# Interface mutations in a minibinder against an MIF4G domain

The starting design is an 86-residue minibinder that sets three helices against its target, the MIF4G domain of nonsense-mediated mRNA decay protein 2 from Schizosaccharomyces pombe. All structures and binding changes described here are computed predictions, not measurements.

Target sequence: DNFLLKLPSMVSLELTNEMALEFYDLNTKASRNRLIKALCTIPRTSSFLVPYYVRLARILSQLSSEFSTSLVDHARHSFKRMIHRKAKHEYDTRLLIVRYISELTKFQLMPFHMVFECYKLCINEFTPFDLEVLALLLESCGRFLLRYPETKLQMQSFLEAIQKKKLASALASQDQLVLENALHFVNPP

Starting design: SAKKLDLSEEEVEEIVSLLEMAANTQKDILAAESDDVRIEIGGEGPYTPLEAKKKANELEAEGRKRLGSANSPKQREALRRIMSFL

Backbone model:
Amino acid sequence: DNFLLKLPSMVSLELTNEMALEFYDLNTKASRNRLIKALCTIPRTSSFLVPYYVRLARILSQLSSEFSTSLVDHARHSFKRMIHRKAKHEYDTRLLIVRYISELTKFQLMPFHMVFECYKLCINEFTPFDLEVLALLLESCGRFLLRYPETKLQMQSFLEAIQKKKLASALASQDQLVLENALHFVNPP
Amino acid sequence: SAKKLDLSEEEVEEIVSLLEMAANTQKDILAAESDDVRIEIGGEGPYTPLEAKKKANELEAEGRKRLGSANSPKQREALRRIMSFL
Repeated sequence: DNFLLKLPSMVSLELTNEMALEFYDLNTKASRNRLIKALCTIPRTSSFLVPYYVRLARILSQLSSEFSTSLVDHARHSFKRMIHRKAKHEYDTRLLIVRYISELTKFQLMPFHMVFECYKLCINEFTPFDLEVLALLLESCGRFLLRYPETKLQMQSFLEAIQKKKLASALASQDQLVLENALHFVNPP
Repeated sequence: SAKKLDLSEEEVEEIVSLLEMAANTQKDILAAESDDVRIEIGGEGPYTPLEAKKKANELEAEGRKRLGSANSPKQREALRRIMSFL
């Protein structure tokens, strides 16, 4: 499909808009399923594509919710799997998954309770792996959640819980620095 | 059969208006520096940022409902117009 071959080159808002209209002209059940699969299979080294793929899904979701719903389900399941497995050597994969969640959050496609579920999963066990992922979440969408009126109070509560758990935990120096840098990034003095 | 008929020009204007109001409201919410900010939506208000969010969600949902999923020239044109403020 010539349309899908162009996705890796979709690196501007204007191109994304044009491709959404092109897809409108191609829209069938089969083509939607293939596009949804492609939106969920970005190579881990190409996370710069995520904002444009999420925008495409946002535009097409004006017509049918399946595009945004499928991306949300993909991101959510991928995040839960990542936290469960804690595979230490797949940093690019962690970046990609967090990038999906961050962009879906900022475009307001992911329900906020699901976003906070991701934060809660990292806080639960508070392992070095969880702290690295938590820092990525904080650095990618933490400021948005702290500034947005609907999420501000719950985000403030989460930041307080993170700080309290940090102080109560005997974190290694590297883990403490990573977490402190991320917290400073979200809420600088 | 049950094929959806194309939108009228009036229906396109209504859809674009609803979705543009929702998008402009989201911009106002994001620009709000405190909960004390008050927001007008289509000449109605004043709303708090949280009230404005609820209203924006309602406007967006209604606009999406009217836009539908049927393949048509006016639906395509409506989609093209709303991209400018998504």

Binder helix 1 and the start of helix 2 meet the target loops carrying Gln108, Tyr148, Pro149 and Glu150. The end of helix 2 reaches target Gln62, while helix 3 lies along a largely hydrophobic helical surface formed by target Leu21, Tyr24, Ile59 and Leu63.

## 1. Ile29 to Val, Arg64 to Lys, Met83 to Ile

Per the model, combining Ile29 to Val, Arg64 to Lys and Met83 to Ile probably lowers affinity. The shorter side chains keep their partners, but binder Ala70 and Asn71 lose target Tyr24, and binder Leu79 loses target Ile59. No single mutation can be blamed, and the starting design remains the current lead.

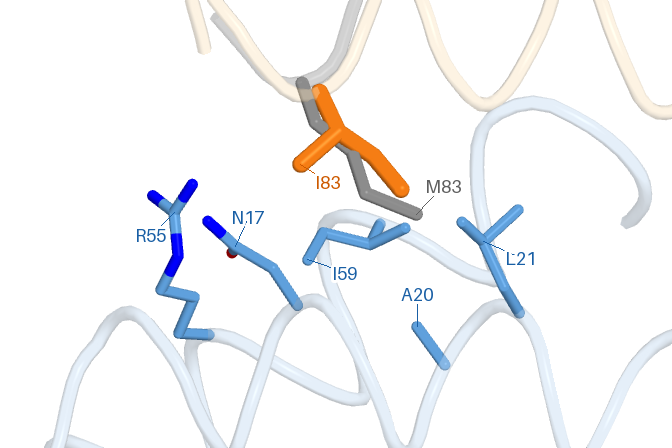
Met83 to Ile near target Asn17, Leu21 and Ile59, with the old side chain gray, the new one orange and target residues blue. Here and below, any dashes link polar atoms that lie close in one sampled model; the text counts only contacts that most of the models share.

## 2. Lys53 to Ala, Ser72 to Pro, Leu79 to Phe

Together, Lys53 to Ala, Ser72 to Pro and Leu79 to Phe are predicted to enhance affinity. On helix 3, Phe79 keeps leucine's contacts with target Leu21 and Ile59 and adds Ala20, Tyr24 and Leu63, while Pro72 retains the backbone hydrogen bond to Tyr24. On helix 2, Ala53 gives up a hydrogen bond to target Gln108 and rests against Tyr148 and Glu150. Fuller hydrophobic packing may contribute, though no mutation is isolated. This design becomes the current lead.

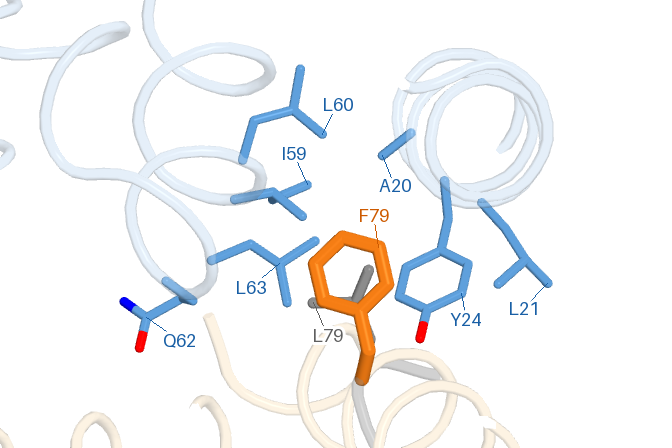
Leu79 to Phe among target Ala20, Leu21, Tyr24, Ile59 and Leu63.

## 3. Arg64 to Leu

In this model, Arg64 to Leu appears to leave the binder worse at binding. This helix 2 position still touches target Gln62 and no longer puts a positive charge near target Arg58. However, hydrogen bonds from binder Glu60 to target Gln62 and from the binder's Met83 backbone to target Arg55 disappear. A nonpolar side chain may suit these polar surroundings poorly, and Arg64 stays.

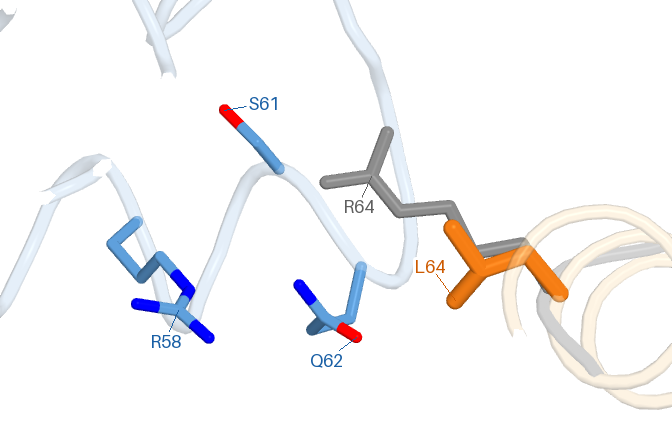
Arg64 to Leu beside target Arg58, Ser61 and Gln62.

## 4. Met83 to Tyr

Should Met83 to Tyr be adopted, the target is expected to be held far more weakly. On helix 3, methionine fits among target Asn17, Ala20, Leu21 and Ile59. With tyrosine, the binder cannot be placed reliably, so crowding by the rigid ring is only an inference. Met83 is kept.

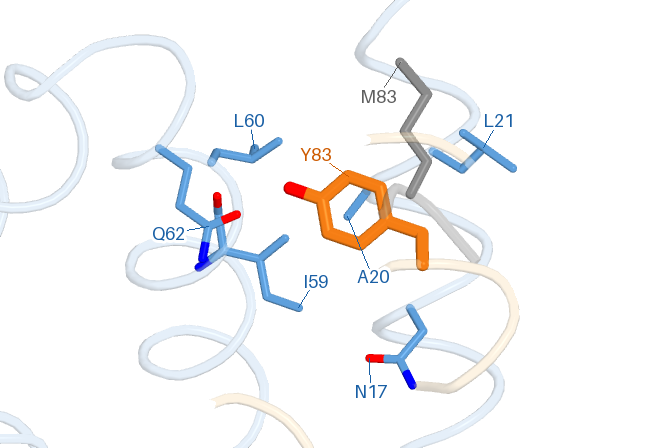
Met83 to Tyr near target Ala20, Leu21 and Ile59, with the old binder laid onto the new pose.

## 5. Arg64 to Thr

The Arg64 to Thr mutant looks level with the current lead in predicted binding. Threonine stays against target Gln62 and adds a hydrogen bond to it, perhaps offsetting the backbone hydrogen bonds lost at binder Pro72 and Met83. The mutation is not carried forward.

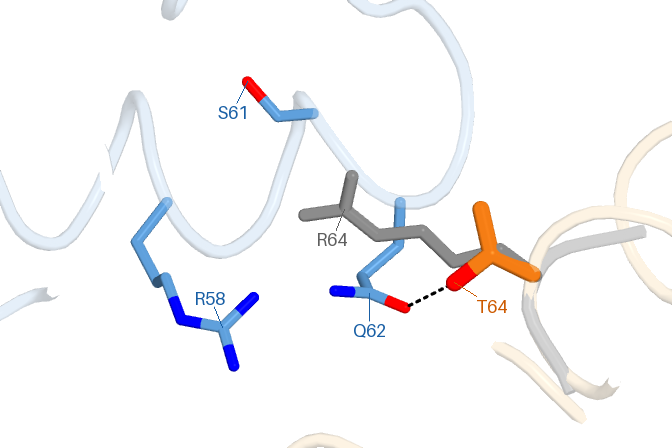
Arg64 to Thr beside target Arg58, Ser61 and Gln62.

## 6. Asp35 to Glu

According to the model, Asp35 to Glu probably reduces affinity. Either acid in this binder loop forms a salt bridge with target Lys152, but binder Glu60 and Leu67 lose their contacts with target Gln62, and binder Gln26 loses its packing against target Tyr148. The longer side chain may shift how the binder sits. Asp35 stays.

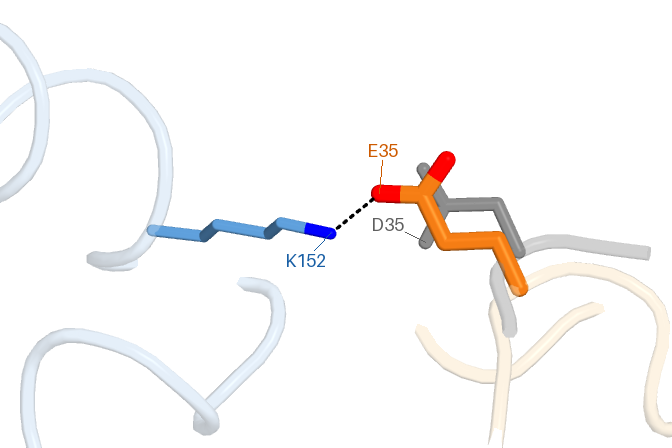
Asp35 to Glu opposite target Lys152.

## 7. Gln75 to Arg

In the modelled complex, Gln75 to Arg is an affinity-reducing change. Like glutamine, arginine at this helix 3 position hydrogen bonds to target Tyr24 and lies against Tyr24 and Leu63. Its extra bulk may disturb its neighbours, since binder Leu67, Pro72 and Met83 lose contacts with target Leu63, Tyr24 and Ala20, respectively. Gln75 is retained.

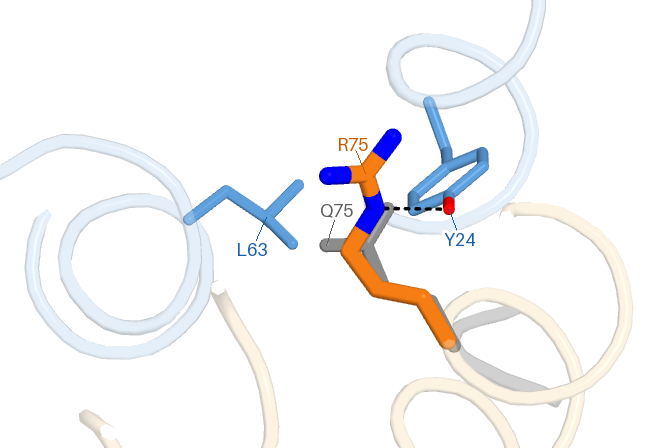
Gln75 to Arg against target Tyr24 and Leu63.

## 8. Leu30 to Asn, Phe79 to Leu, Ile82 to Val

Leu30 to Asn, Phe79 to Leu and Ile82 to Val together appear to leave modelled binding no better or worse. Asn30 loses target Phe144, Leu79 keeps only target Ile59 and Leu63, and Val82 has no lasting contact with target Gln62. The contacts do not explain this tolerance, which cautions against crediting Phe79 alone for design 2. The current lead is unchanged.

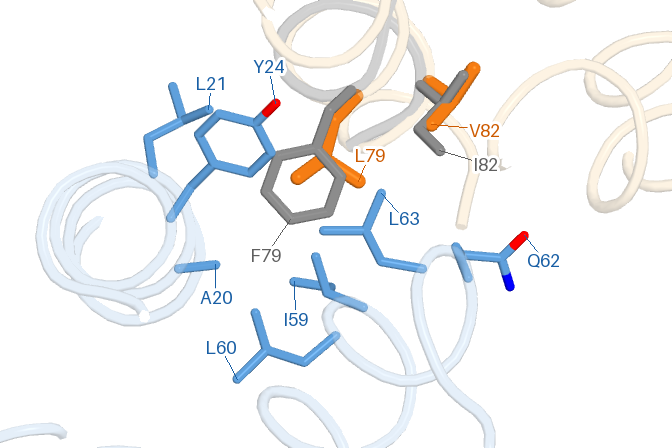
Phe79 to Leu and Ile82 to Val near target Leu21, Ile59, Gln62 and Leu63.

## 9. Gln26 to His

With Gln26 to His, the predicted hold on the target is much weaker. From helix 1, glutamine hydrogen bonds to target Gln108 and Tyr148 and leans on the latter. Histidine keeps only the Tyr148 hydrogen bond, suggesting that its ring cannot bridge these loops as the flexible amide does. Gln26 stays.

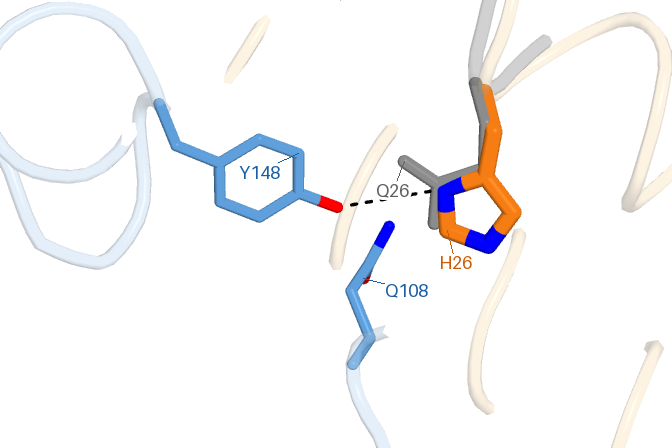
Gln26 to His beside target Gln108 and Tyr148.

## 10. Arg64 to Ser

In the prediction, the Arg64 to Ser mutant looks neutral. Serine trades packing against target Gln62 for a hydrogen bond to it. Like threonine and unlike leucine, it also preserves binder Glu60's bond to that residue, so polarity seems to matter more here than length. The current lead keeps Arg64.

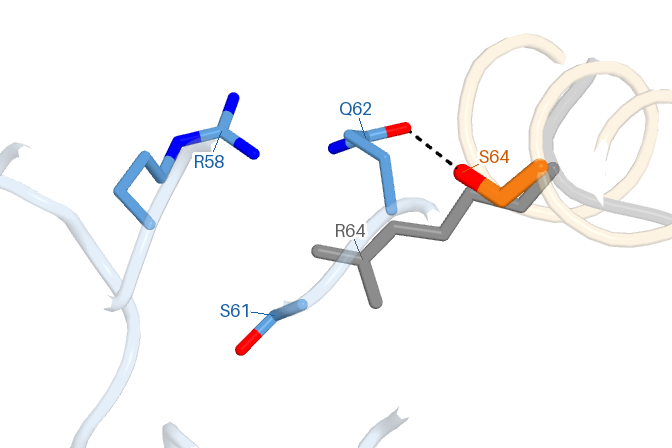
Arg64 to Ser beside target Arg58, Ser61 and Gln62.

## 11. Ile29 to Phe

Per the model, Ile29 to Phe probably lowers affinity sharply. Isoleucine on helix 1 sits against target Tyr148 and Pro149. An aromatic ring may be too large for that space, although the mutant complex is too uncertain for its contacts to be read. Ile29 is kept.

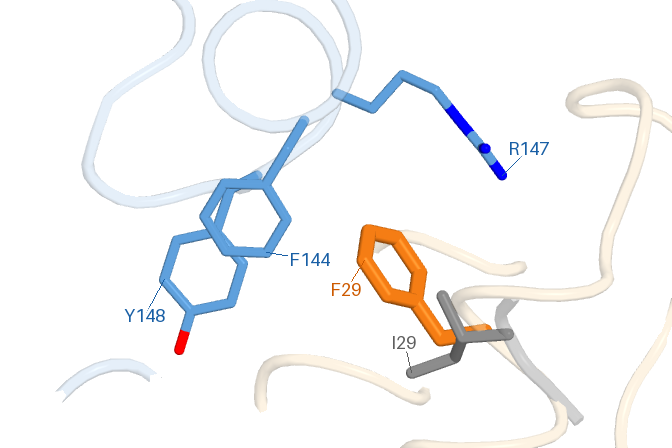
Ile29 to Phe near target Phe144, Arg147 and Tyr148, with the old binder laid onto the new pose.

## 12. Arg76 to Glu

For the computed complex, Arg76 to Glu is an affinity-neutral change. On helix 3, arginine forms a salt bridge with target Asp25 and touches Leu21 and Tyr24. Glutamate keeps only the Tyr24 contact and brings a like charge near Asp25. A new hydrogen bond from binder Asn57 to target Glu150 may compensate. The mutation is not adopted.

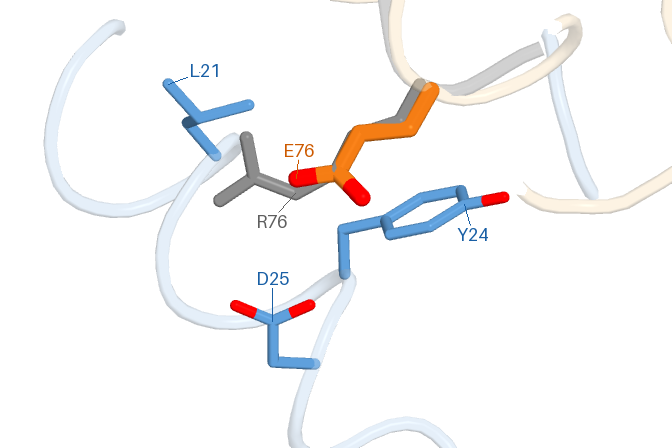
Arg76 to Glu near target Leu21, Tyr24 and Asp25.

## 13. Asn57 to Arg

In this model, Asn57 to Arg appears to leave the binder better at binding. Asparagine on helix 2 only grazes target Gln108 and Glu150, whereas arginine hydrogen bonds to Gln108 and forms a salt bridge with Glu150. Greater reach and a complementary charge plausibly explain the gain. Arg57 joins the current lead.

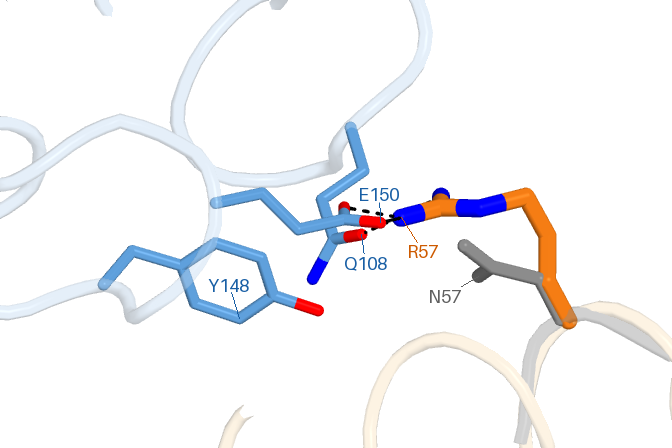
Asn57 to Arg near target Gln108, Tyr148 and Glu150.

## 14. Leu19 to Tyr

Should Leu19 to Tyr be adopted, the target is expected to be held more tightly. Leucine on helix 1 scarcely reaches target Gln62, while tyrosine rests against it and forms a hydrogen bond. This apparently outweighs the loss of binder Arg64's hydrogen bond to the backbone of target Ser61. Tyr19 is carried forward.

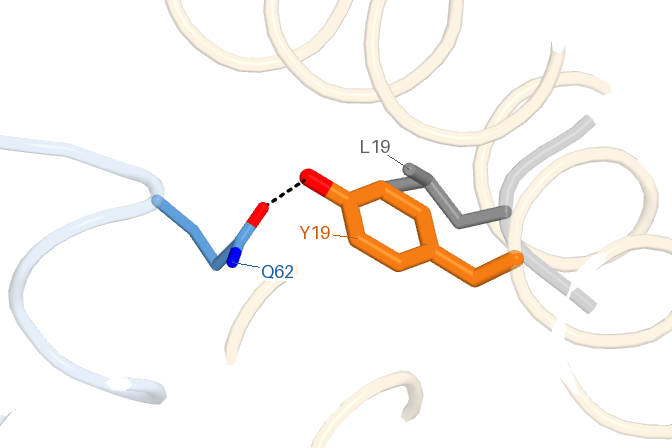
Leu19 to Tyr beside target Gln62.

## 15. Pro72 to Tyr

The Pro72 to Tyr mutant looks about equal to the current lead in predicted affinity. At the start of helix 3, the backbone hydrogen bond to target Tyr24 gives way to a marginal contact, suggesting that this bond contributes little. Pro72 stays.

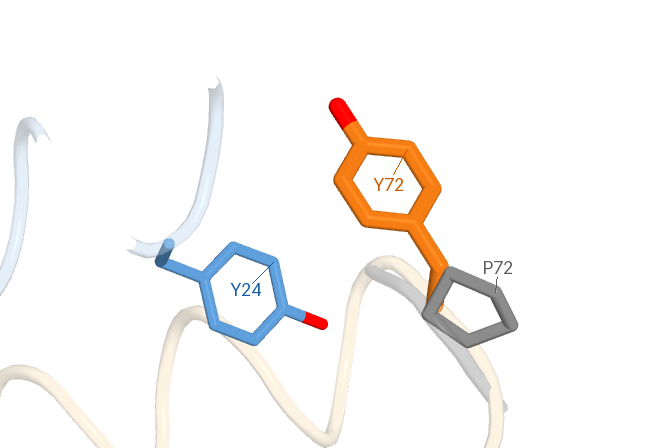
Pro72 to Tyr beside target Tyr24.

## The best design and what the target favors

Design 14 is the best overall, with predicted binding far better than that of the starting design. It carries Leu19 to Tyr, Lys53 to Ala, Asn57 to Arg, Ser72 to Pro and Leu79 to Phe, and its interface is modelled with confidence.

Final design: SAKKLDLSEEEVEEIVSLYEMAANTQKDILAAESDDVRIEIGGEGPYTPLEAAKKARELEAEGRKRLGSANPPKQREAFRRIMSFL

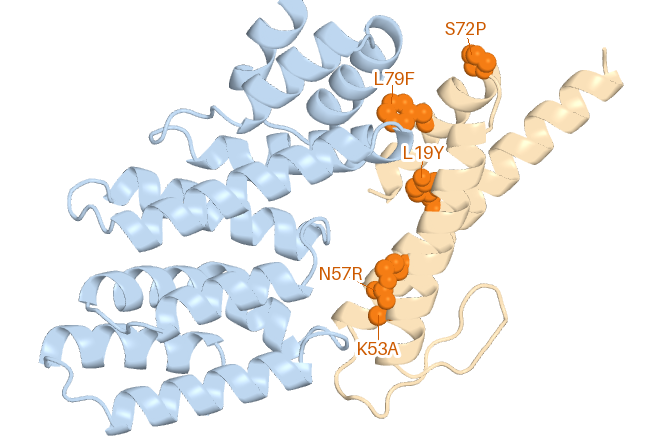
The final complex, with the target pale blue, the binder pale orange and side chains that differ from the start as orange spheres.

Against the target's loops, the predictions favor a bridging glutamine at binder position 26, a moderately sized aliphatic residue such as isoleucine at 29, and a long, positive side chain at 57 for target Glu150. Aspartate is preferred to glutamate at 35, opposite target Lys152. Around target Gln62, they favor tyrosine at 19 and a polar or charged residue at 64.

Along the hydrophobic surface, the predictions favor binder Gln75 and a flexible Met83. Phe79 packs broadly there, though its individual benefit is unresolved, and positions 72 and 76 tolerate the single substitutions tried. The changes to avoid most are aromatic rings at 29 or 83 and histidine at 26, followed by leucine at 64, arginine at 75 and glutamate at 35.